The target is a DUF4325 domain-containing protein from Methanosphaera.

Target sequence: MIIKLYDEYKSSLNSVNMARDLFKQINNSSELEVILDFENVEFITLSFTQEYMTLKHDTGKRIHEINLNEENKTMLNVIAEKYGEKI

Starting minibinder: MKTTKVIVTRDRPITEDENIAAAVENTVFLKNLKEGVEDQRVDSIELTQEGPGEYVVEQNVELDGQPVFVTAYVEQDENGKITITIEEEPLNQ

Backbone model:
């Protein structure tokens, strides 16, 4: 499945609730492979990223992030290092 | 009280208030990460627009378990240059 995050949440991924809603959709799907498309997402904040990475670590789904701008990729990787991951 | 000035250059101005608040949250986070803070949490964030391209963003954060009040003064010019003046005050508990 492909989720276009700008269509769902607009240009800023900025809250714990957004991360939780996103993974509610992901985990309710029967598909094992999920592509998250970050095109047009300008900002990903600490609040979103901490919860996102916790939920990604706990999911049984295979998550693929695409179209991250360099700033957002940096934000995700700062937190991903806590889980021994690189995005 | 500690004061830090950060200049962010973009190709065009940010037009949405929530994107200003997000940019400030990330600027404060990255500044403190570079200064060696290992654990950060944002407890609250409030934005007030003071005029065209002028904002005050207030945050209650925790830096390595220490509560800190952050006031960020934001000026954005017509070309997308953003000047953020960050004032940090540890809170007594």
């Amino acid at each position: 499945m492909i989720i276009k995050l700008y269509d769902e949440y607009k240009s800023s991924l900025n809250s714990v609730n957004m991360a939780r809603d996103l993974f509610k959709q992901i985990n309710n799907s029967s598909e094992l492979e999920v592509i998250l498309d970050f095109e047009n997402v300008e900002f990903i904040t600490l609040s979103f990223t901490q919860e996102y990475m916790t939920l990604k670590h706990d999911t049984g789904k295979r998550i693929h992030e695409i179209n991250l701008n360099e700033e957002n990729k940096t934000m995700l990787n700062v937190i991903a290092e806590k889980y021994g991951e690189k995005i | 009280m500690k004061t830090t000035k950060v200049i962010v250059t973009r190709d065009r101005p940010i037009t949405e208030d929530e994107n200003i608040a997000a940019a400030v949250e990330n600027t404060v986070f990255l500044k403190n990460l570079k200064e060696g803070v290992e654990d950060q949490r944002v407890d609250s964030i409030e934005l007030t627009q003071e005029g065209p391209g002028e904002y005050v963003v207030e945050q209650n954060v925790e830096l390595d378990g220490q509560p800190v009040f952050v006031t960020a003064y934001v000026e954005q010019d017509e070309n997308g240059k953003i000047t953020i003046t960050i004032e940090e005050e540890p809170l007594n508990q």

All structures and changes in binding described here are computed, not measured in the lab.

Binder Asn19, in the first helix, hydrogen-bonds to target Ser11 and Ser12 and rests against target Phe43. What is the predicted consequence of N19S for target engagement?

Prediction: Probably weaker engagement. Serine keeps the hydrogen bonds but seems too short to reach Phe43. Binder Leu30 gains a contact with target Glu71, while binder Arg12, Ala22 and Glu25 each lose an interaction.

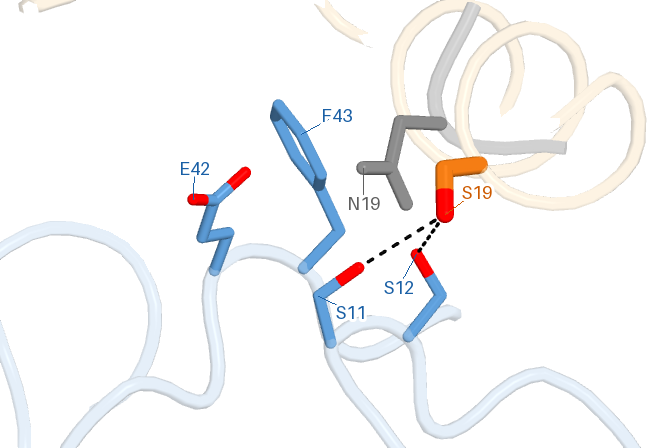
N19S beside target Ser11, Ser12, Glu42 and Phe43, with the old side chain gray, the new one orange and target residues blue. Here and below, any dashes link polar atoms that lie close in one sampled model; the text goes by what most predictions agree on, which may be fewer bonds.

Binder Ala22, a helical turn along, also lies against target Phe43. Should the A22N mutant be considered a downgrade from the starting design?

Prediction: Yes, a large downgrade. Asparagine keeps that contact, touches target Thr45 and hydrogen-bonds to target Ser12, but binder Asn19 loses its bond to target Ser11. A larger, polar side chain may disturb a snug fit.

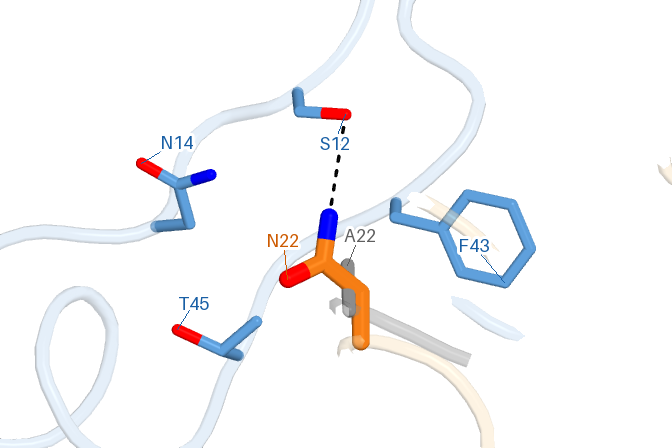
A22N with target Ser12, Asn14, Phe43 and Thr45.

In the binder's first helix, Glu25 touches target Thr45 and hydrogen-bonds to target Leu46 and Ser47, while Leu30 has no steady contact. Binder Asp39, in a loop, grazes target Lys82. Do E25R, L30V and D39E make this a weaker predicted binder?

Prediction: Yes, far weaker, with no reliable bound arrangement. Long, positive arginine may fit poorly where glutamate accepted hydrogen bonds, though any of the edits could contribute.

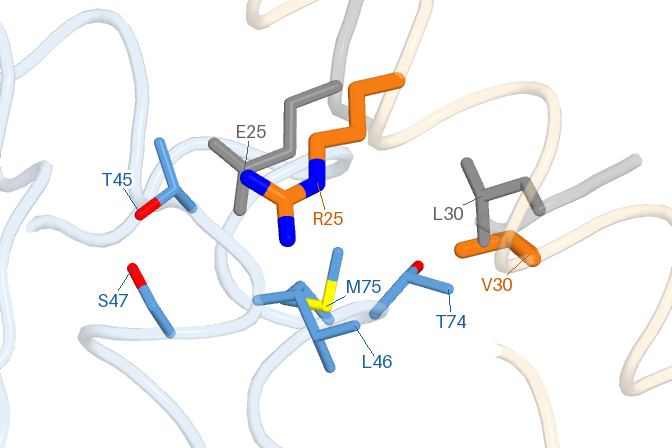
E25R and L30V near target Thr45, Leu46, Ser47, Thr74 and Met75.

Binder Gln40, on the second strand, makes a backbone hydrogen bond to target Gln50. With Q40V, is the binder expected to become less sticky?

Prediction: No, it becomes stickier, and this mutant becomes the working design. Valine keeps the backbone bond and settles against target Leu46, probably helping by covering that nonpolar side chain. Binder Asn26 gains a hydrogen bond to the Leu46 backbone, while binder Arg12 loses its salt bridge to target Glu42.

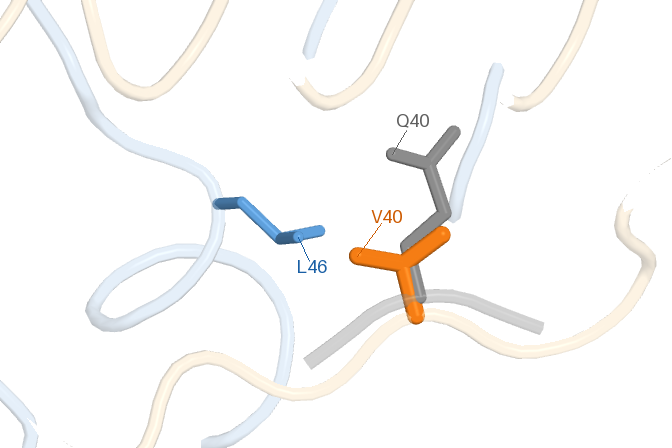
Q40V next to target Leu46.

Neither binder Leu30, in the first helix, nor binder Val61, on the third strand, steadily touches the target. Are L30W and V61I predicted to make the binder stick better?

Prediction: Yes, binding improves, and both edits join the working design. Tryptophan reaches Thr74, Met75 and Val78 on a target helix, while binder Ile61 makes no lasting contact. The broad ring covering a largely nonpolar patch is the likelier cause, although the edits are not tested separately.

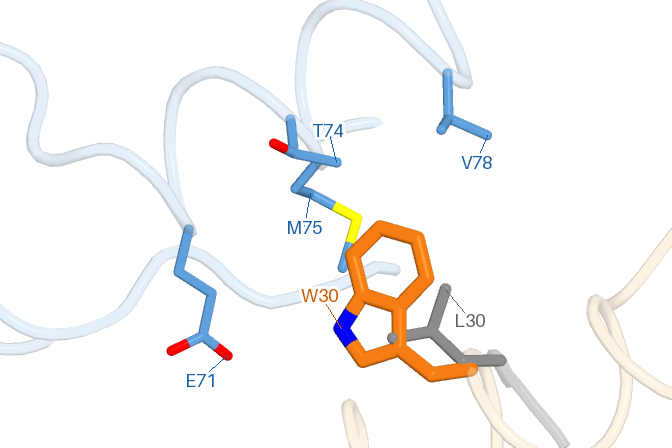
L30W with target Glu71, Thr74, Met75 and Val78.

Binder Thr3, on the first strand, sits away from the target. What should we expect of T3I for target engagement?

Prediction: Probably weaker engagement, so the edit is set aside. Isoleucine does not reach the target either, and the contacts offer no explanation.

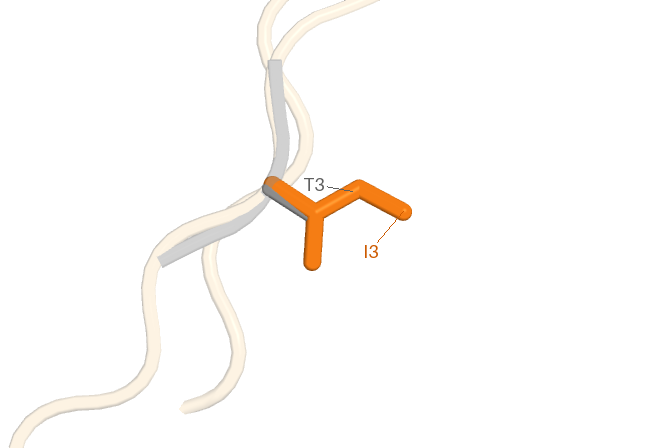
T3I, with no target residue near enough to draw.

Another mutant combines T3I with D17L and A23F in the first helix. Of the original binder residues, only Ala23 steadily touches the target, at Phe43. Is this a downgrade from the working design?

Prediction: No, an upgrade, and all three edits are carried forward. Binder Phe23 meets target Phe43, while the other two positions stay out of contact. Packing between aromatic rings is a plausible reason, especially as T3I alone hurt, but D17L could also contribute.

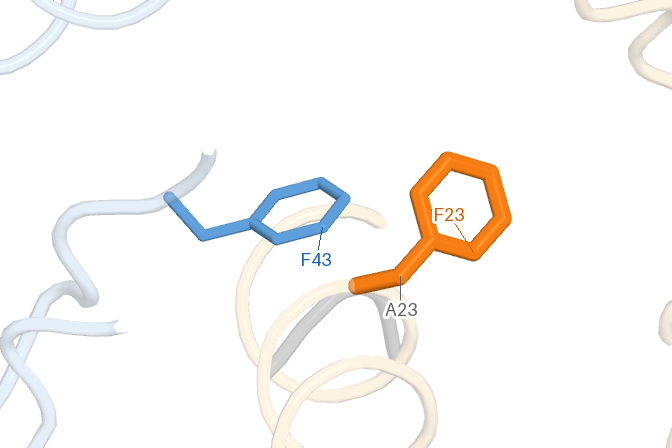
A23F beside target Phe43.

Binder Thr48 and Glu50, on the second strand, have no steady partners on the target. Do T48V and E50K weaken predicted binding?

Prediction: No, binding is about unchanged, and the working design stays. Neither new side chain engages the target, which probably explains why even a charge reversal matters little.

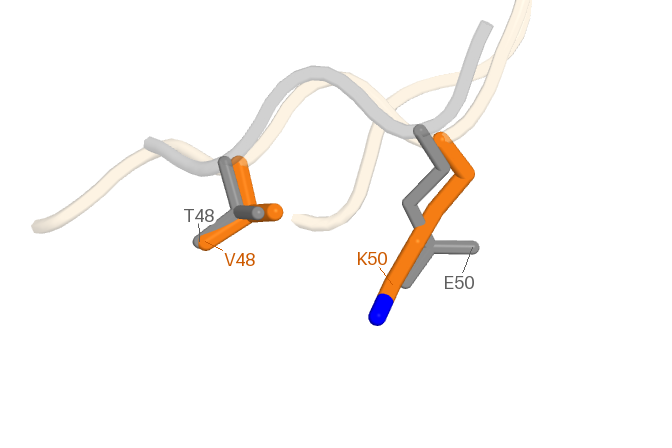
T48V and E50K, with no target residue close enough to show.

Along the binder's first helix, Glu18 brushes target Ser12 and Asn14, and Ala22 rests on target Phe43. Binder Asn26 hydrogen-bonds to the backbone of target Ile44 and Leu46 and touches target Met75. With E18R, A22I and N26D, is the binder expected to become less sticky?

Prediction: Yes, much less sticky, and no dependable pose emerges. Aspartate lacks asparagine's hydrogen-bond donor and would put a charge near Met75, while isoleucine may crowd position 22. The individual effects cannot be separated.

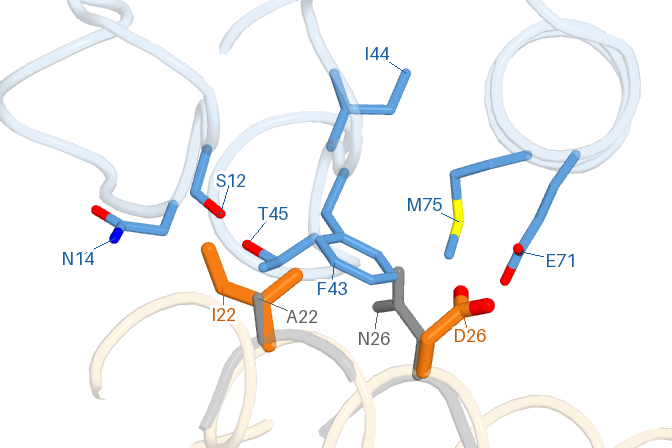
N26D and A22I laid onto the earlier design's pose, near target Phe43, Ile44, Thr45 and Met75.

Binder Arg10, in a loop, forms a salt bridge with target Glu42 and lies against target Phe43. Binder Glu18 only skims target Ser12 and Asn14. Are R10P and E18S predicted to make the binder stick better?

Prediction: No, they make binding far worse. Proline loses both of arginine's contacts, and binder Phe29 parts from target Val78. Serine skims the same residues as glutamate did, so R10P is the stronger suspect, having removed a charge pair and perhaps reshaped the loop.

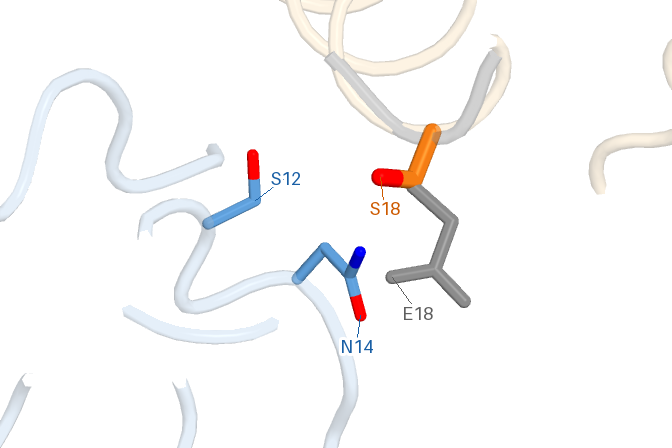
E18S near target Ser12 and Asn14.

Binder Glu16, in the loop before the first helix, hydrogen-bonds to target Ser11. Binder Asn19 bonds to target Ser11 and Ser12 and touches target Phe43. What is the predicted effect of E16Q with N19F?

Prediction: Probably much weaker engagement. Phenylalanine still touches Phe43, but neither new residue bonds to the serines. Binder Asn26 also loses target Leu46 and Met75, and binder Phe29 loses target Val78. The serine bonds may help seat the whole helix.

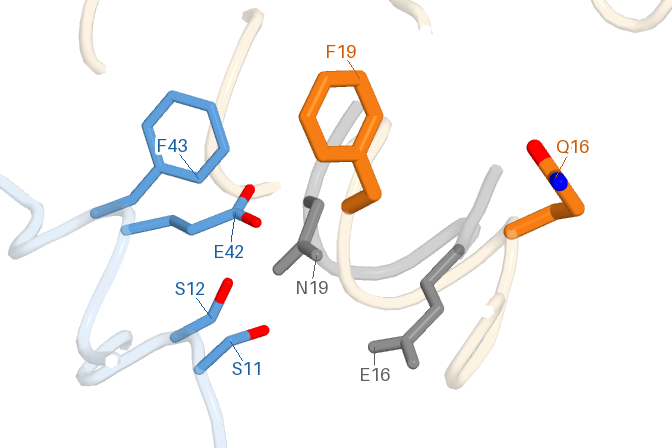
N19F and E16Q with target Ser11, Ser12, Glu42 and Phe43.

Binder Ile14, in a loop, leans on target Phe43, and binder Trp30 covers target Thr74, Met75 and Val78. Binder Val40 touches target Leu46 and bonds through its backbone to target Gln50. Should a mutant with I14S, W30L and V40I be considered a downgrade?

Prediction: Yes, a severe one, with no trustworthy placement on the target. Earlier designs docked with Leu30, so that reversal is unlikely to explain everything. Serine may leave Phe43 less covered, and isoleucine may crowd Leu46.

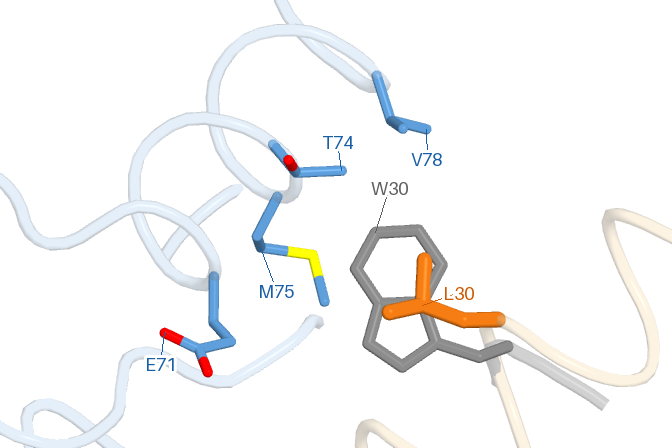
W30L beside target Glu71, Thr74, Met75 and Val78.

Binder Arg12, in a loop, no longer holds target Glu42 in the working design. Does R12K weaken predicted binding?

Prediction: No, binding is essentially unchanged, and arginine stays. Lysine keeps the positive charge and likewise finds no steady partner, so little seems to be at stake.

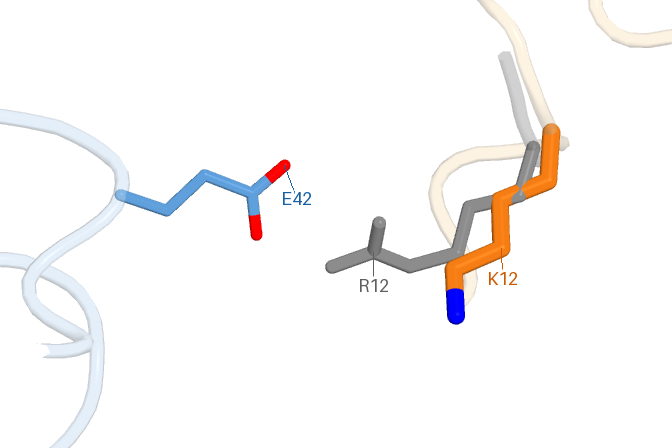
R12K near target Glu42.

Binder Ala72, on the fourth strand, is clear of the target. With A72S, is the binder expected to become less sticky?

Prediction: No, about equally sticky, and the edit is not kept. The added hydroxyl makes no target contact and is apparently tolerated.

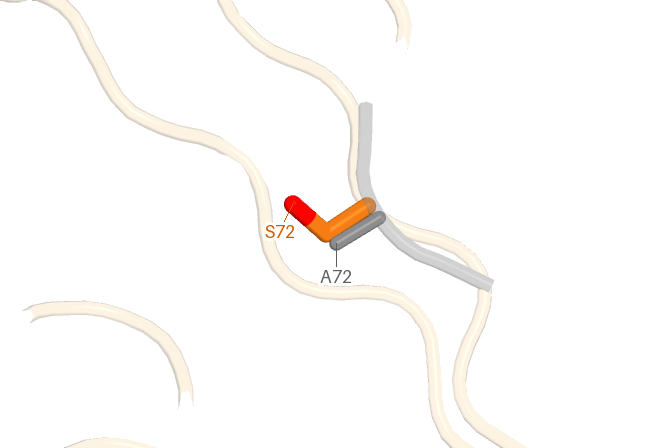
A72S, with no target residue within drawing range.

Binder Glu50, Phe69 and Gly80 sit on the second, fourth and fifth strands, none in steady contact with the target. Are E50K, F69R and G80A predicted to make the binder stick better?

Prediction: No, binding stays roughly where it was, and the edits are dropped. The replacements also lie off the interface, so the added positive charge presumably has little to act on.

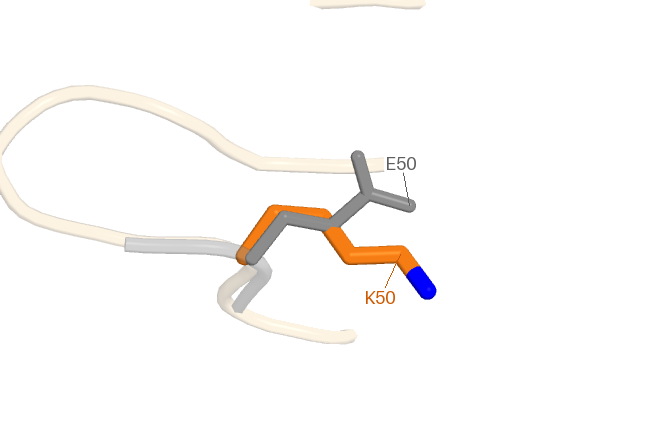
E50K, with no target residue nearby to draw.

Binder Glu25 touches target Thr45 and hydrogen-bonds to the side chain and backbone of target Ser47. Binder Asp39 now forms a salt bridge with target Lys82. What should we expect of E25S with D39A?

Prediction: Probably no real change in engagement, so the working design stands. Both shorter residues lose their contacts, and binder Asn26 loses its bond to target Leu46. These polar interactions may gain little over contact with water. The earlier collapse with E25R, L30V and D39E therefore probably involved more than losing the two original acidic side chains.

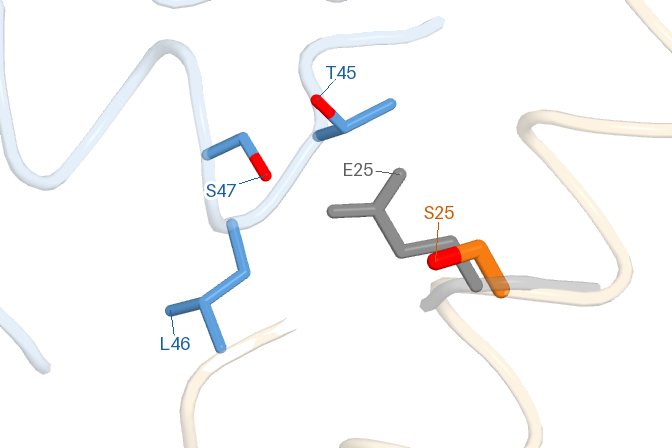
E25S with target Thr45, Leu46 and Ser47.

Binder Arg12 and Glu38, in loops, and Lys34, in the first helix, all lack steady target contacts. Is a mutant with R12K, K34E and E38K a downgrade?

Prediction: No, essentially a lateral move, and it is not adopted. Only binder Lys38 grazes the target, at Lys82, apparently too lightly for the like charges to matter.

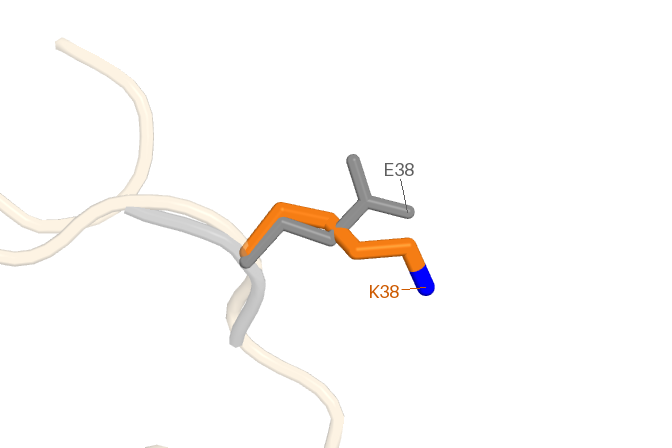
E38K, with no target residue close enough to be drawn.

In the binder's first helix, Asn19 engages target Ser11, Ser12 and Phe43, and Asn26 engages target Ile44, Leu46 and Met75. Binder Phe29 nestles against target Leu46, Met75 and Val78. Do N19I, N26F and F29M weaken predicted binding?

Prediction: Yes, drastically, leaving no credible pose. Nonpolar side chains cannot replace the asparagines' hydrogen bonds, and flexible methionine may fill the space less well than a ring. Any or all of these could be responsible.

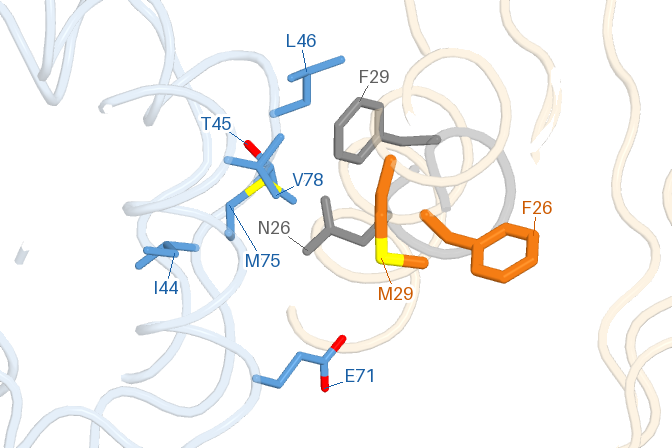
F29M and N26F laid onto the earlier design's pose, near target Ile44, Leu46, Met75 and Val78.

Binder Trp30 spans target Thr74, Met75 and Val78. With W30F, is the binder expected to become less sticky?

Prediction: No, about equally sticky, and tryptophan is retained. Phenylalanine keeps Thr74 and Met75 but loses Val78, while binder Arg10 gains a salt bridge to target Glu71. The smaller ring seems to cover enough of the patch, though the new bridge may compensate.

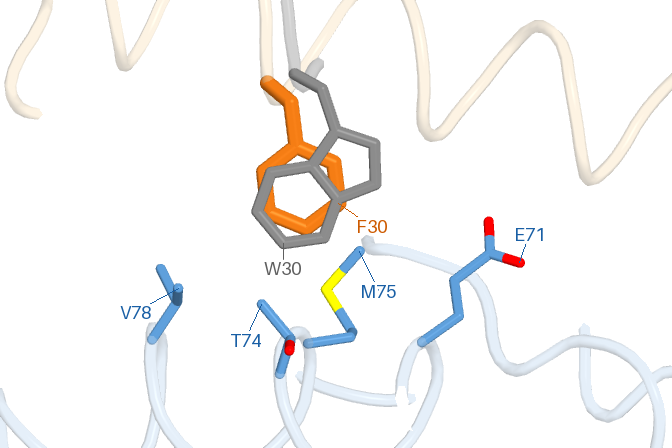
W30F with target Glu71, Thr74, Met75 and Val78.

The best design overall carries T3I, D17L, A23F, L30W, Q40V and V61I. It is predicted to bind far better than the start, with a confidently modelled interface.

Final sequence: MKITKVIVTRDRPITELENIAAFVENTVFWKNLKEGVEDVRVDSIELTQEGPGEYVVEQNIELDGQPVFVTAYVEQDENGKITITIEEEPLNQ

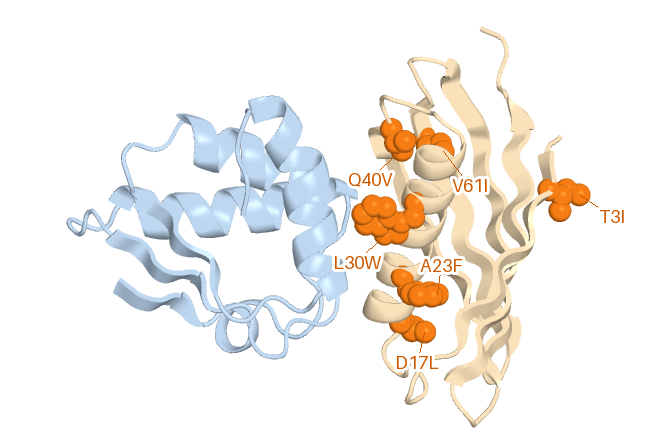
The final complex, with the target pale blue, the binder pale orange and side chains that differ from the start as orange spheres.

What does this target want from a binder? The predictions favor covering two nonpolar areas. Target Phe43 is surrounded by binder Arg10, Ile14, Asn19, a small Ala22 and an aromatic Phe23. The patch formed by target Leu46, Thr74, Met75 and Val78 takes binder Phe29, Leu33, an aromatic ring at position 30 and a compact, nonpolar Val40, whose backbone also bonds to target Gln50.

The predictions also favor keeping certain polar partners: binder Arg10 for target Glu42, binder Glu16 and Asn19 for the target's Ser11 and Ser12, and binder Asn26 for the backbone of target Ile44 and Leu46. Binder Glu25 and Asp39 appear dispensable, and the charge changes tried away from the interface bring no gain. The edits to avoid are shortening binder Asn19 or enlarging Ala22 and, on the less certain evidence of combined edits, placing proline at position 10, serine at 14, arginine at 25, nonpolar residues at 19 or 26, or a charge at 26.